Researcher: What surface does this minibinder cover on its target, the regulatory protein Spx from Pseudomonadota?

Modeller: A patch of helices and loops rich in arginine and lysine, with an aspartate and some threonines among them. All structures and binding effects here are computed predictions, not laboratory measurements.

Researcher: The target sequence is: MMTLFGIKNCDTCRKARKALEGQGQPFQFHDLREDGLSAPLLEDILERVPVLTLLNKRSTTWRQLPDEDKADIDGDKARRLMMANPTLIKRPLLDTGDDILVGFRDGDYDNL

The 72-residue starting binder is: GPFEDLDPDYREMYRELAAALAAGDERAFVNAALDNQADEETVERALRVFSGRLDSPLSQAILRRFREELRR

Backbone model:
Amino acid sequence: MMTLFGIKNCDTCRKARKALEGQGQPFQFHDLREDGLSAPLLEDILERVPVLTLLNKRSTTWRQLPDEDKADIDGDKARRLMMANPTLIKRPLLDTGDDILVGFRDGDYDNL
Amino acid sequence: GPFEDLDPDYREMYRELAAALAAGDERAFVNAALDNQADEETVERALRVFSGRLDSPLSQAILRRFREELRR
């Protein structure tokens, strides 16, 4: 059973969900805001995705942070920011069991 | 019409994009599109639906800035 993580109102998350549904792939959707983000869940993702790869710097939440909060970012600081602000996590994330695919563009799920 | 093709689960995003266009606010449009992780296709669709044209100076400025942000 695959899990698609995201925020259901986001465009790429909707497109990813439709891609899985169109292929008839069994999956669960996990909304990082409504269903939550636990520390164990984040750590499981970070074992497979580097924290700086996971960090969403396009978010207005990131861009509105004070410069000191963005300076010298390390794993502990990034984890605290993501736990407090799930929109700082790139989305969608598809956990295939073996790998986590980060983001979505057309065709990304063709080889599942 | 084009509104019939808009996903109702995205209603808040489309309201934000439409409000930014009505205000002539390029920055607000691009920020809302980025925060909702809209791709270029979605941005073009919103511009067609809410402004009726892609060739206006505002629509072209939005597309230029949005494409620049996607390349970063």
């Amino acid at each position: 059973m695959m899990t698609l993580f995201g925020i259901k109102n986001c465009d790429t998350c909707r497109k990813a969900r439709k891609a899985l549904e169109g292929q008839g792939q069994p999956f669960q959707f996990h909304d990082l805001r409504e269903d939550g983000l636990s520390a164990p869940l984040l750590e499981d993702i970070l074992e497979r995705v580097p924290v700086l790869t996971l960090l969403n710097k396009r978010s207005t939440t990131w861009r509105q942070l004070p410069d000191e909060d963005k300076a010298d970012i390390d794993g502990d600081k990034a984890r605290r920011l993501m736990m407090a602000n799930p929109t700082l996590i790139k989305r969608p994330l598809l956990d295939t069991g073996d790998d986590i695919l980060v983001g979505f563009r057309d065709g990304d799920y063709d080889n599942l | 019409g084009p509104f019939e093709d808009l996903d109702p689960d995205y209603r808040e995003m489309y309201r934000e994009l439409a409000a930014a266009l009505a205000a002539g606010d390029e920055r607000a449009f691009v920020n809302a599109a980025l925060d909702n992780q809209a791709d270029e296709e979605t941005v073009e669709r919103a511009l067609r639906v809410f402004s009726g044209r892609l060739d206006s100076p505002l629509s072209q400025a939005i597309l230029r800035r949005f494409r620049e942000e996607l390349r970063r």

Each design builds on the best so far, the template. In the starting one, binder loop residue Gln37 hydrogen-bonds to target Thr12 and the backbone of Arg91, while Leu70 in helix 4 bonds through its backbone to target Arg58. Is Q37W+L70D predicted to strengthen binding?

Modeller: No, predicted binding gets weaker, and no reliable pose emerges. Tryptophan may not fit where glutamine did, but either replacement could be responsible.

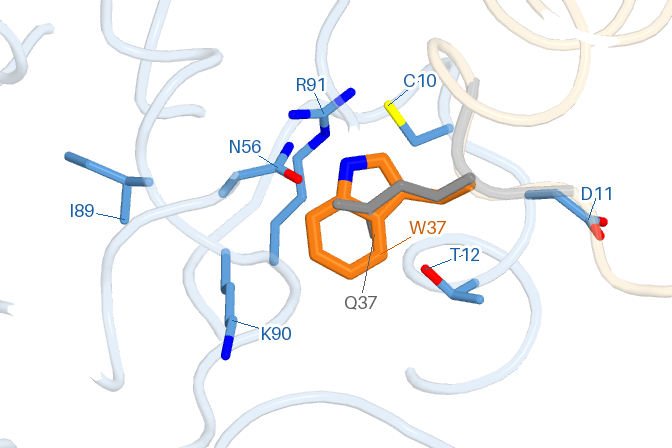
Q37W laid onto the earlier pose, with the old side chain gray, the new one orange and target residues, including Thr12 and Arg91, blue. Here and below, any dashes link polar atoms that lie close in one sampled model; the text goes by what most predictions agree on, which may be fewer bonds.

Researcher: Binder Asn36 in helix 2 shares a backbone-to-backbone hydrogen bond with target Asp11. Does N36M weaken modelled binding?

Modeller: No, it strengthens it in the model and becomes the template. The backbone bond persists. Binder Met13 and Gln37 gain packing against target Asn9 and Cys10 respectively, while binder Asp39 loses its backbone bond to Asp11 and Thr42 its bond to target Lys15. Methionine adds no contact itself, so this nonpolar, helix-favoring residue may help by settling its neighbors.

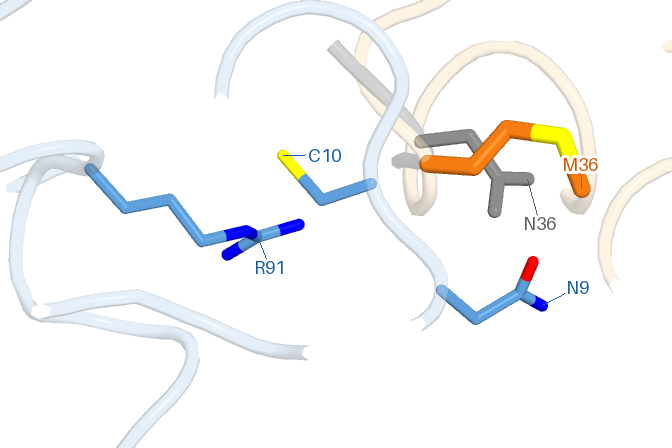
N36M with target Asn9, Cys10 and Arg91.

Researcher: Binder Asp9 in helix 1 only grazes target Arg17, and Thr42 in helix 3 packs against and hydrogen-bonds to target Asp11. True or false: D9E+T42V strengthens predicted binding.

Modeller: True, predicted binding improves, and both are kept. Glu9 forms salt bridges with target Arg17 and Lys18, probably thanks to its longer reach. Val42 hardly meets Asp11, and binder Met13 leaves target Asn9. The bridges are a plausible cause, though neither replacement is tested alone.

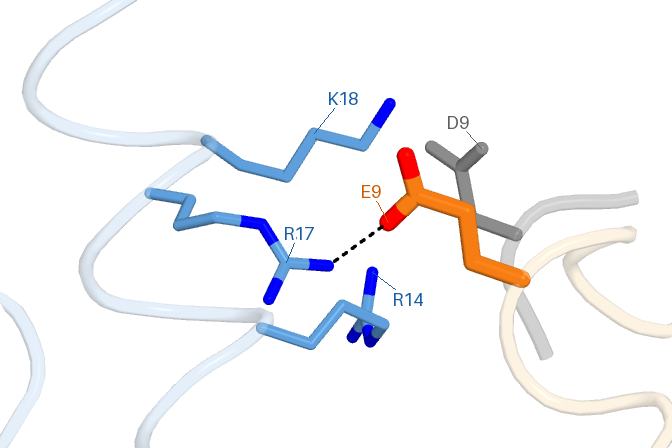
D9E with target Arg14, Arg17 and Lys18.

Researcher: In the binder's loops, Asp7 brushes target Lys18, Gln37 engages Cys10, Thr12 and Arg91, and Asp39 pairs with Lys15 close to the like-charged Asp11. Is D7Y+Q37Y+D39Y expected to bind more strongly than the template, or more weakly?

Modeller: Far more weakly, by prediction, with no dependable placement. Three aromatic rings may be too bulky for these polar surroundings, but their effects cannot be separated.

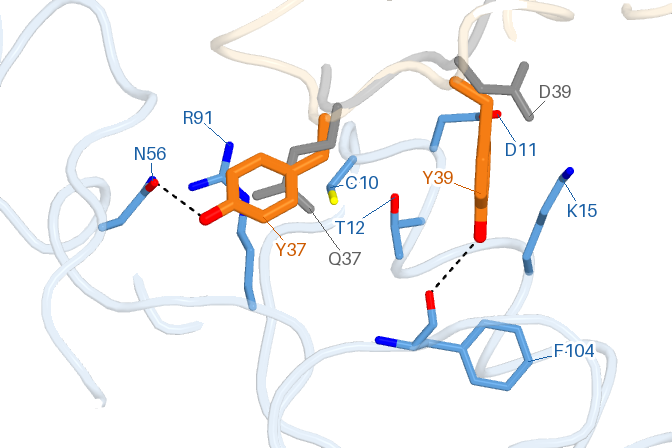
Q37Y+D39Y with target Asp11, Thr12, Lys15 and Arg91.

Researcher: Binder Asp35 in helix 2 hydrogen-bonds to the side chain and backbone of target Thr60, and its own backbone bonds to target Arg91. Is D35Y computed to bind worse than the template?

Modeller: Yes, far worse, and the computed pose is uncertain. This lone replacement suggests that the small carboxylate anchors the binder at Thr60 with a geometry tyrosine cannot copy.

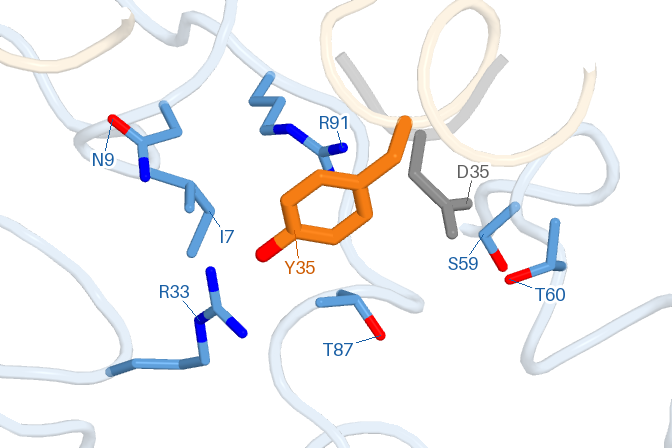
D35Y laid onto the earlier pose, with target Ser59, Thr60 and Arg91.

Researcher: Binder Gln37 rests against target Cys10 and hydrogen-bonds to Thr12 and to both the side chain and backbone of Arg91. Is Q37D predicted to improve on the template?

Modeller: No, it is a large step backward. Asp37 still meets Cys10 and bonds to Thr12, but loses Arg91 entirely. An acid looks attractive beside arginine, yet this one is probably too short, and it lacks glutamine's hydrogen-bond donor.

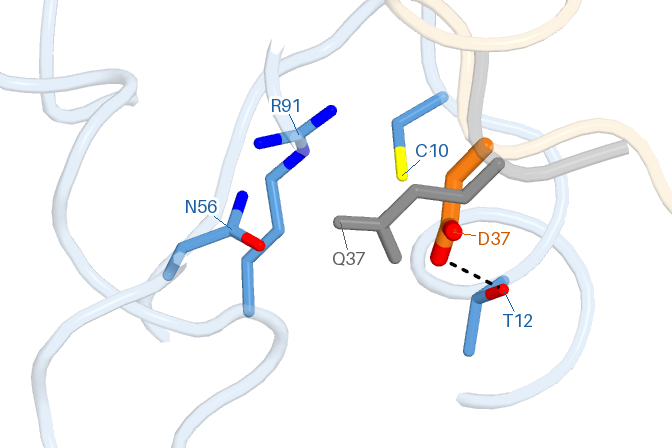
Q37D with target Cys10, Thr12 and Arg91.

Researcher: Binder Glu9 bridges to target Arg17 and Lys18, and Leu70's backbone bonds to target Arg58. Does E9K+L70Q strengthen the modelled hold?

Modeller: No, modelled binding gets weaker. Lys9 finds no lasting contact and Gln70 only skims Arg58, although binder Met13 regains target Asn9 and binder Tyr14 bonds to Asp11. A positive charge facing basic residues probably contributes to the loss.

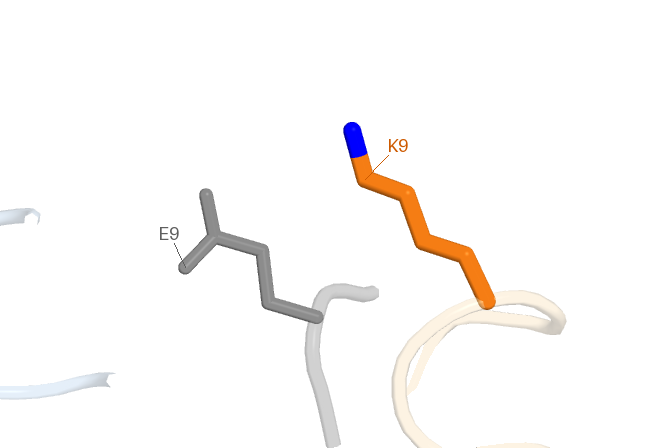
E9K, with the old binder laid onto the new pose.

Researcher: Binder loop residue Pro2 has no lasting target contact, and Met36 has its backbone bond to target Asp11. Does P2L+M36H weaken predicted binding?

Modeller: Yes, the predicted loss is large, with no trustworthy pose. Histidine may shape helix 2 less well than methionine, though losing the proline could also matter.

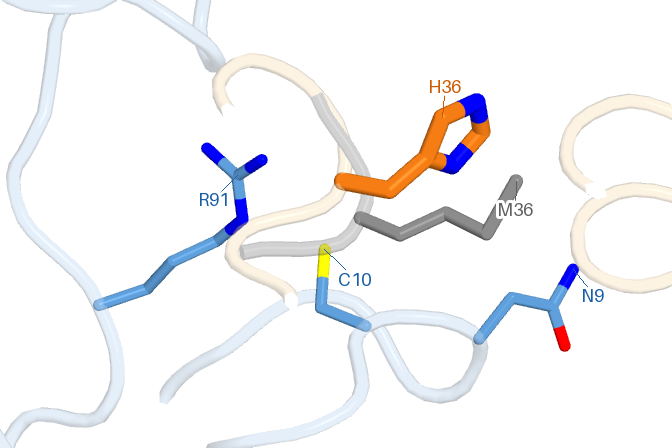
M36H with target Asn9, Cys10 and Arg91.

Researcher: E9F+M36G+D39S alters the binder residues that bridge to target Arg17 and Lys18, bond to Asp11's backbone and pair with Lys15. True or false: it strengthens computed binding.

Modeller: False; computed binding gets much weaker, and the binder's position is unresolved. Removing the acids forfeits salt bridges, and glycine may loosen the helix, but no single cause can be assigned.

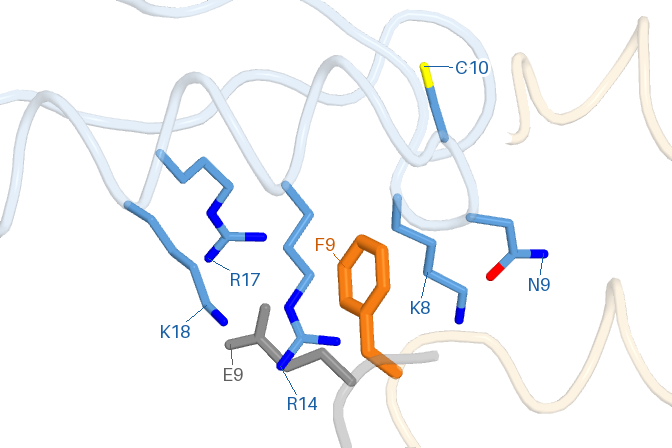
E9F with target Arg14, Arg17 and Lys18.

Researcher: Binder Asn31 in helix 2 lies against target Thr60, and Leu70 has its backbone bond to target Arg58. Which better describes N31Q+L70Y in the predictions: a stronger binder than the template, or a weaker one?

Modeller: A far weaker predicted binder, without a convincing pose. Both side chains grow, so crowding is possible, but there are no contacts to confirm it.

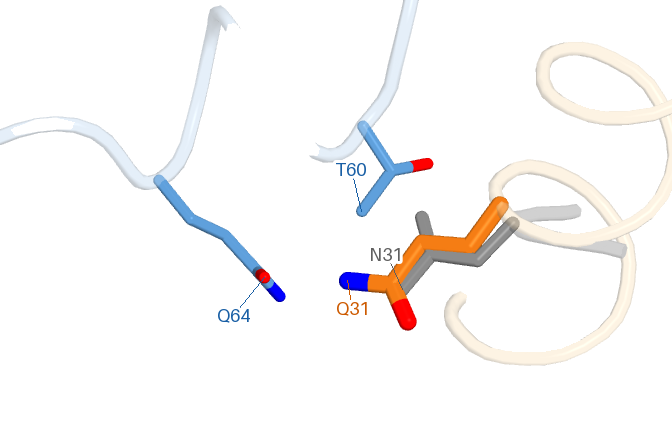
N31Q with target Thr60 and Gln64.

Researcher: In binder helix 1, Glu9 pairs with target Arg17 and Lys18, and Glu12 leans on target Asn9. Binder Asn31 meets target Thr60. Is E9Y+E12H+N31T expected to bind worse than the template?

Modeller: Yes, it is expected to be worse. Tyr9 just grazes target Arg14, His12 has no stable partner, and Thr31 scarcely reaches Thr60. Binder Met13 also loses target Asp11, Asp35 loses Thr60's backbone, and Leu70 its bond to Arg58, suggesting a widespread loosening.

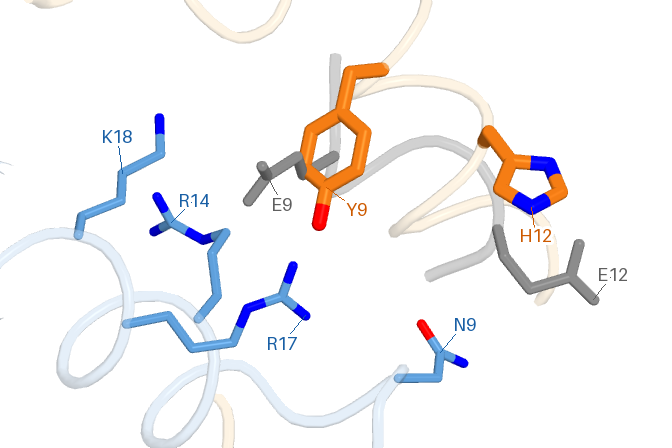
E9Y+E12H with target Asn9, Arg14, Arg17 and Lys18.

Researcher: Binder Tyr10 in helix 1 bonds to target Asp11 and packs against Arg14. Binder Gln37 holds Thr12 and Arg91, and the terminal Arg72 bonds through its backbone to target Arg58, near the like-charged Arg63. Is Y10S+Q37W+R72E a predicted improvement?

Modeller: No, a large step backward, with no reliable pose. Losing glutamine's bonds would fit the other results at position 37, though the accompanying replacements may contribute.

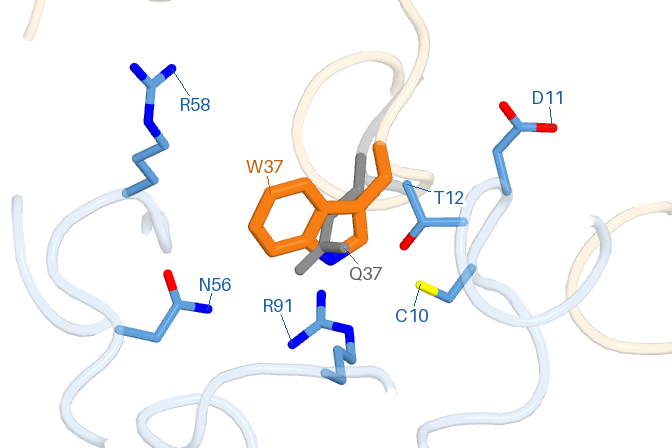
Q37W laid onto the earlier pose, with target Cys10, Thr12 and Arg91.

Researcher: Binder Tyr10 contacts target Asp11 and Arg14, while binder Asp39 pairs with Lys15 beside that same Asp11. Does Y10L+D39H strengthen predicted binding?

Modeller: Yes, predicted binding strengthens, and both enter the template. Leu10 keeps the packing against Arg14. His39 bonds to Asp11 through backbone and side chain and nestles against Asp11, Thr12 and Lys15. Binder Glu41 now bridges to Lys15 and Gln37 adds a backbone bond to Thr12, while Glu9 loses Lys18. Exchanging repulsion at Asp11 for hydrogen bonding plausibly helps, although leucine's share is unknown.

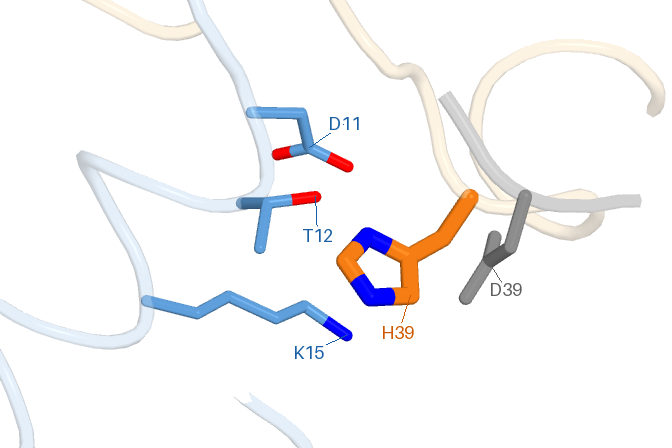
D39H with target Asp11, Thr12 and Lys15.

Researcher: Binder Met13 in helix 1 lies across target Cys10, Asp11 and Arg14, and Met36 bonds to Asp11's backbone. Does M13K+M36Q weaken modelled binding?

Modeller: Yes, modelled binding falls sharply, leaving the placement uncertain. Lysine would bring positive charge into a packed spot beside Arg14, and glutamine makes position 36 polar again. Either might hurt.

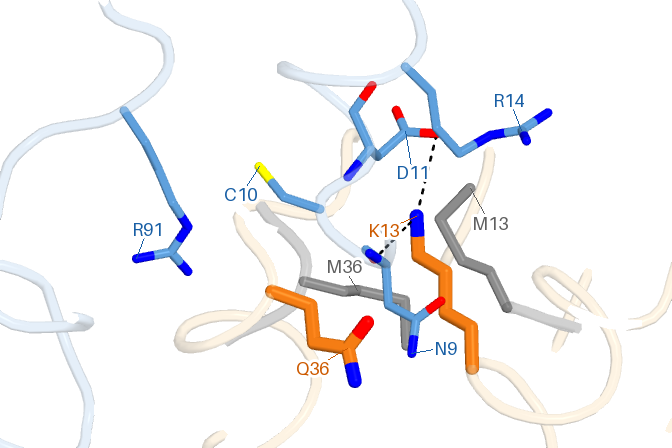
M13K+M36Q with target Cys10, Asp11, Arg14 and Arg91.

Researcher: Binder Glu16 in helix 1 hydrogen-bonds to target Asn9. Leu6 in a binder loop and Ala22 in helix 1 have no persistent target contact. True or false: L6V+E16L+A22R strengthens computed binding.

Modeller: True, computed binding improves, and all three are kept. Leu16 and binder Met13 pack against Asn9, and binder Glu9 against target Arg14. Val6 and Arg22 find no regular partner. Closer packing around Asn9 may explain the gain, but indirect effects of those two remain possible.

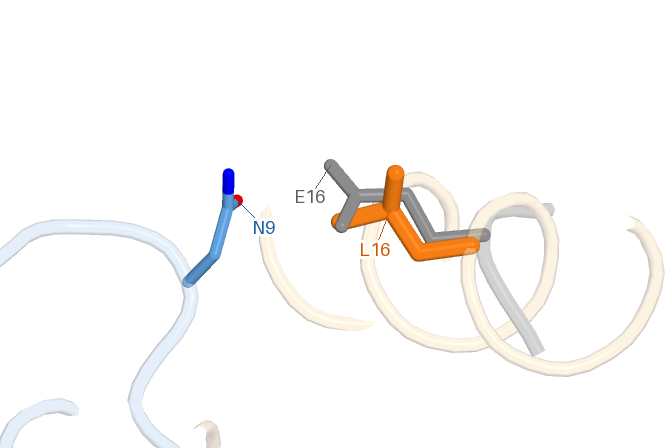
E16L with target Asn9.

Researcher: Binder Glu9 now bonds to target Asn9's backbone, rests on Arg14 and bridges to Arg17, while Met36 keeps its backbone bond to Asp11. Does restoring the starting residues with E9D+M36N give a stronger predicted binder, or a weaker one?

Modeller: A much weaker one, by prediction. Asp9 keeps Arg14 and Arg17 but loses Asn9, and Asn36 retains the backbone bond. Binder Leu10 and Gln37 gain some packing, yet Met13 comes away from target Asn9, Cys10 and Asp11. The longer pair may help seat Met13.

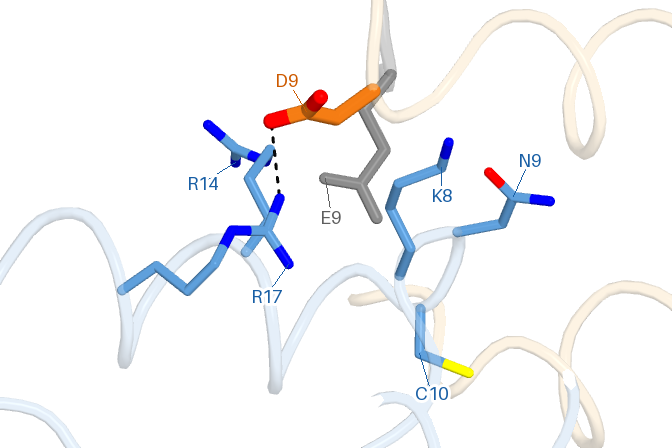
E9D with target Asn9, Arg14 and Arg17.

Researcher: Which design is best overall?

Modeller: The one carrying L6V+D9E+Y10L+E16L+A22R+N36M+D39H+T42V, predicted to bind far better than the start, with a confidently modelled interface: GPFEDVDPELREMYRLLAAALRAGDERAFVNAALDMQAHEEVVERALRVFSGRLDSPLSQAILRRFREELRR

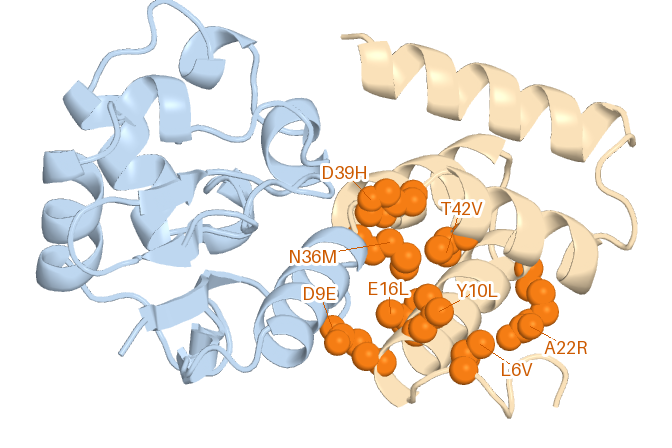
The final complex, with the target pale blue, the binder pale orange and side chains that differ from the start as orange spheres.

Researcher: What does this target want from a binder?

Modeller: The predictions favor two polar anchors on the binder: a small acid, Asp35, at target Thr60, and a long amide, Gln37, between target Thr12 and Arg91. They also prefer methionine to asparagine at binder position 36. Single replacements support all three.

Combined replacements suggest the rest. They favor binder Glu9 reaching target Arg17, nonpolar Leu10, Met13 and Leu16 over the target stretch from Asn9 to Arg14, and a hydrogen-bonding His39 beside target Asp11. The predictions argue against aromatic residues at binder positions 9, 35 and 37, a shortened side chain at 37, and lysine at 9 or 13. Although this surface is largely basic, they favor acids only where these reach a partner and stay clear of Asp11.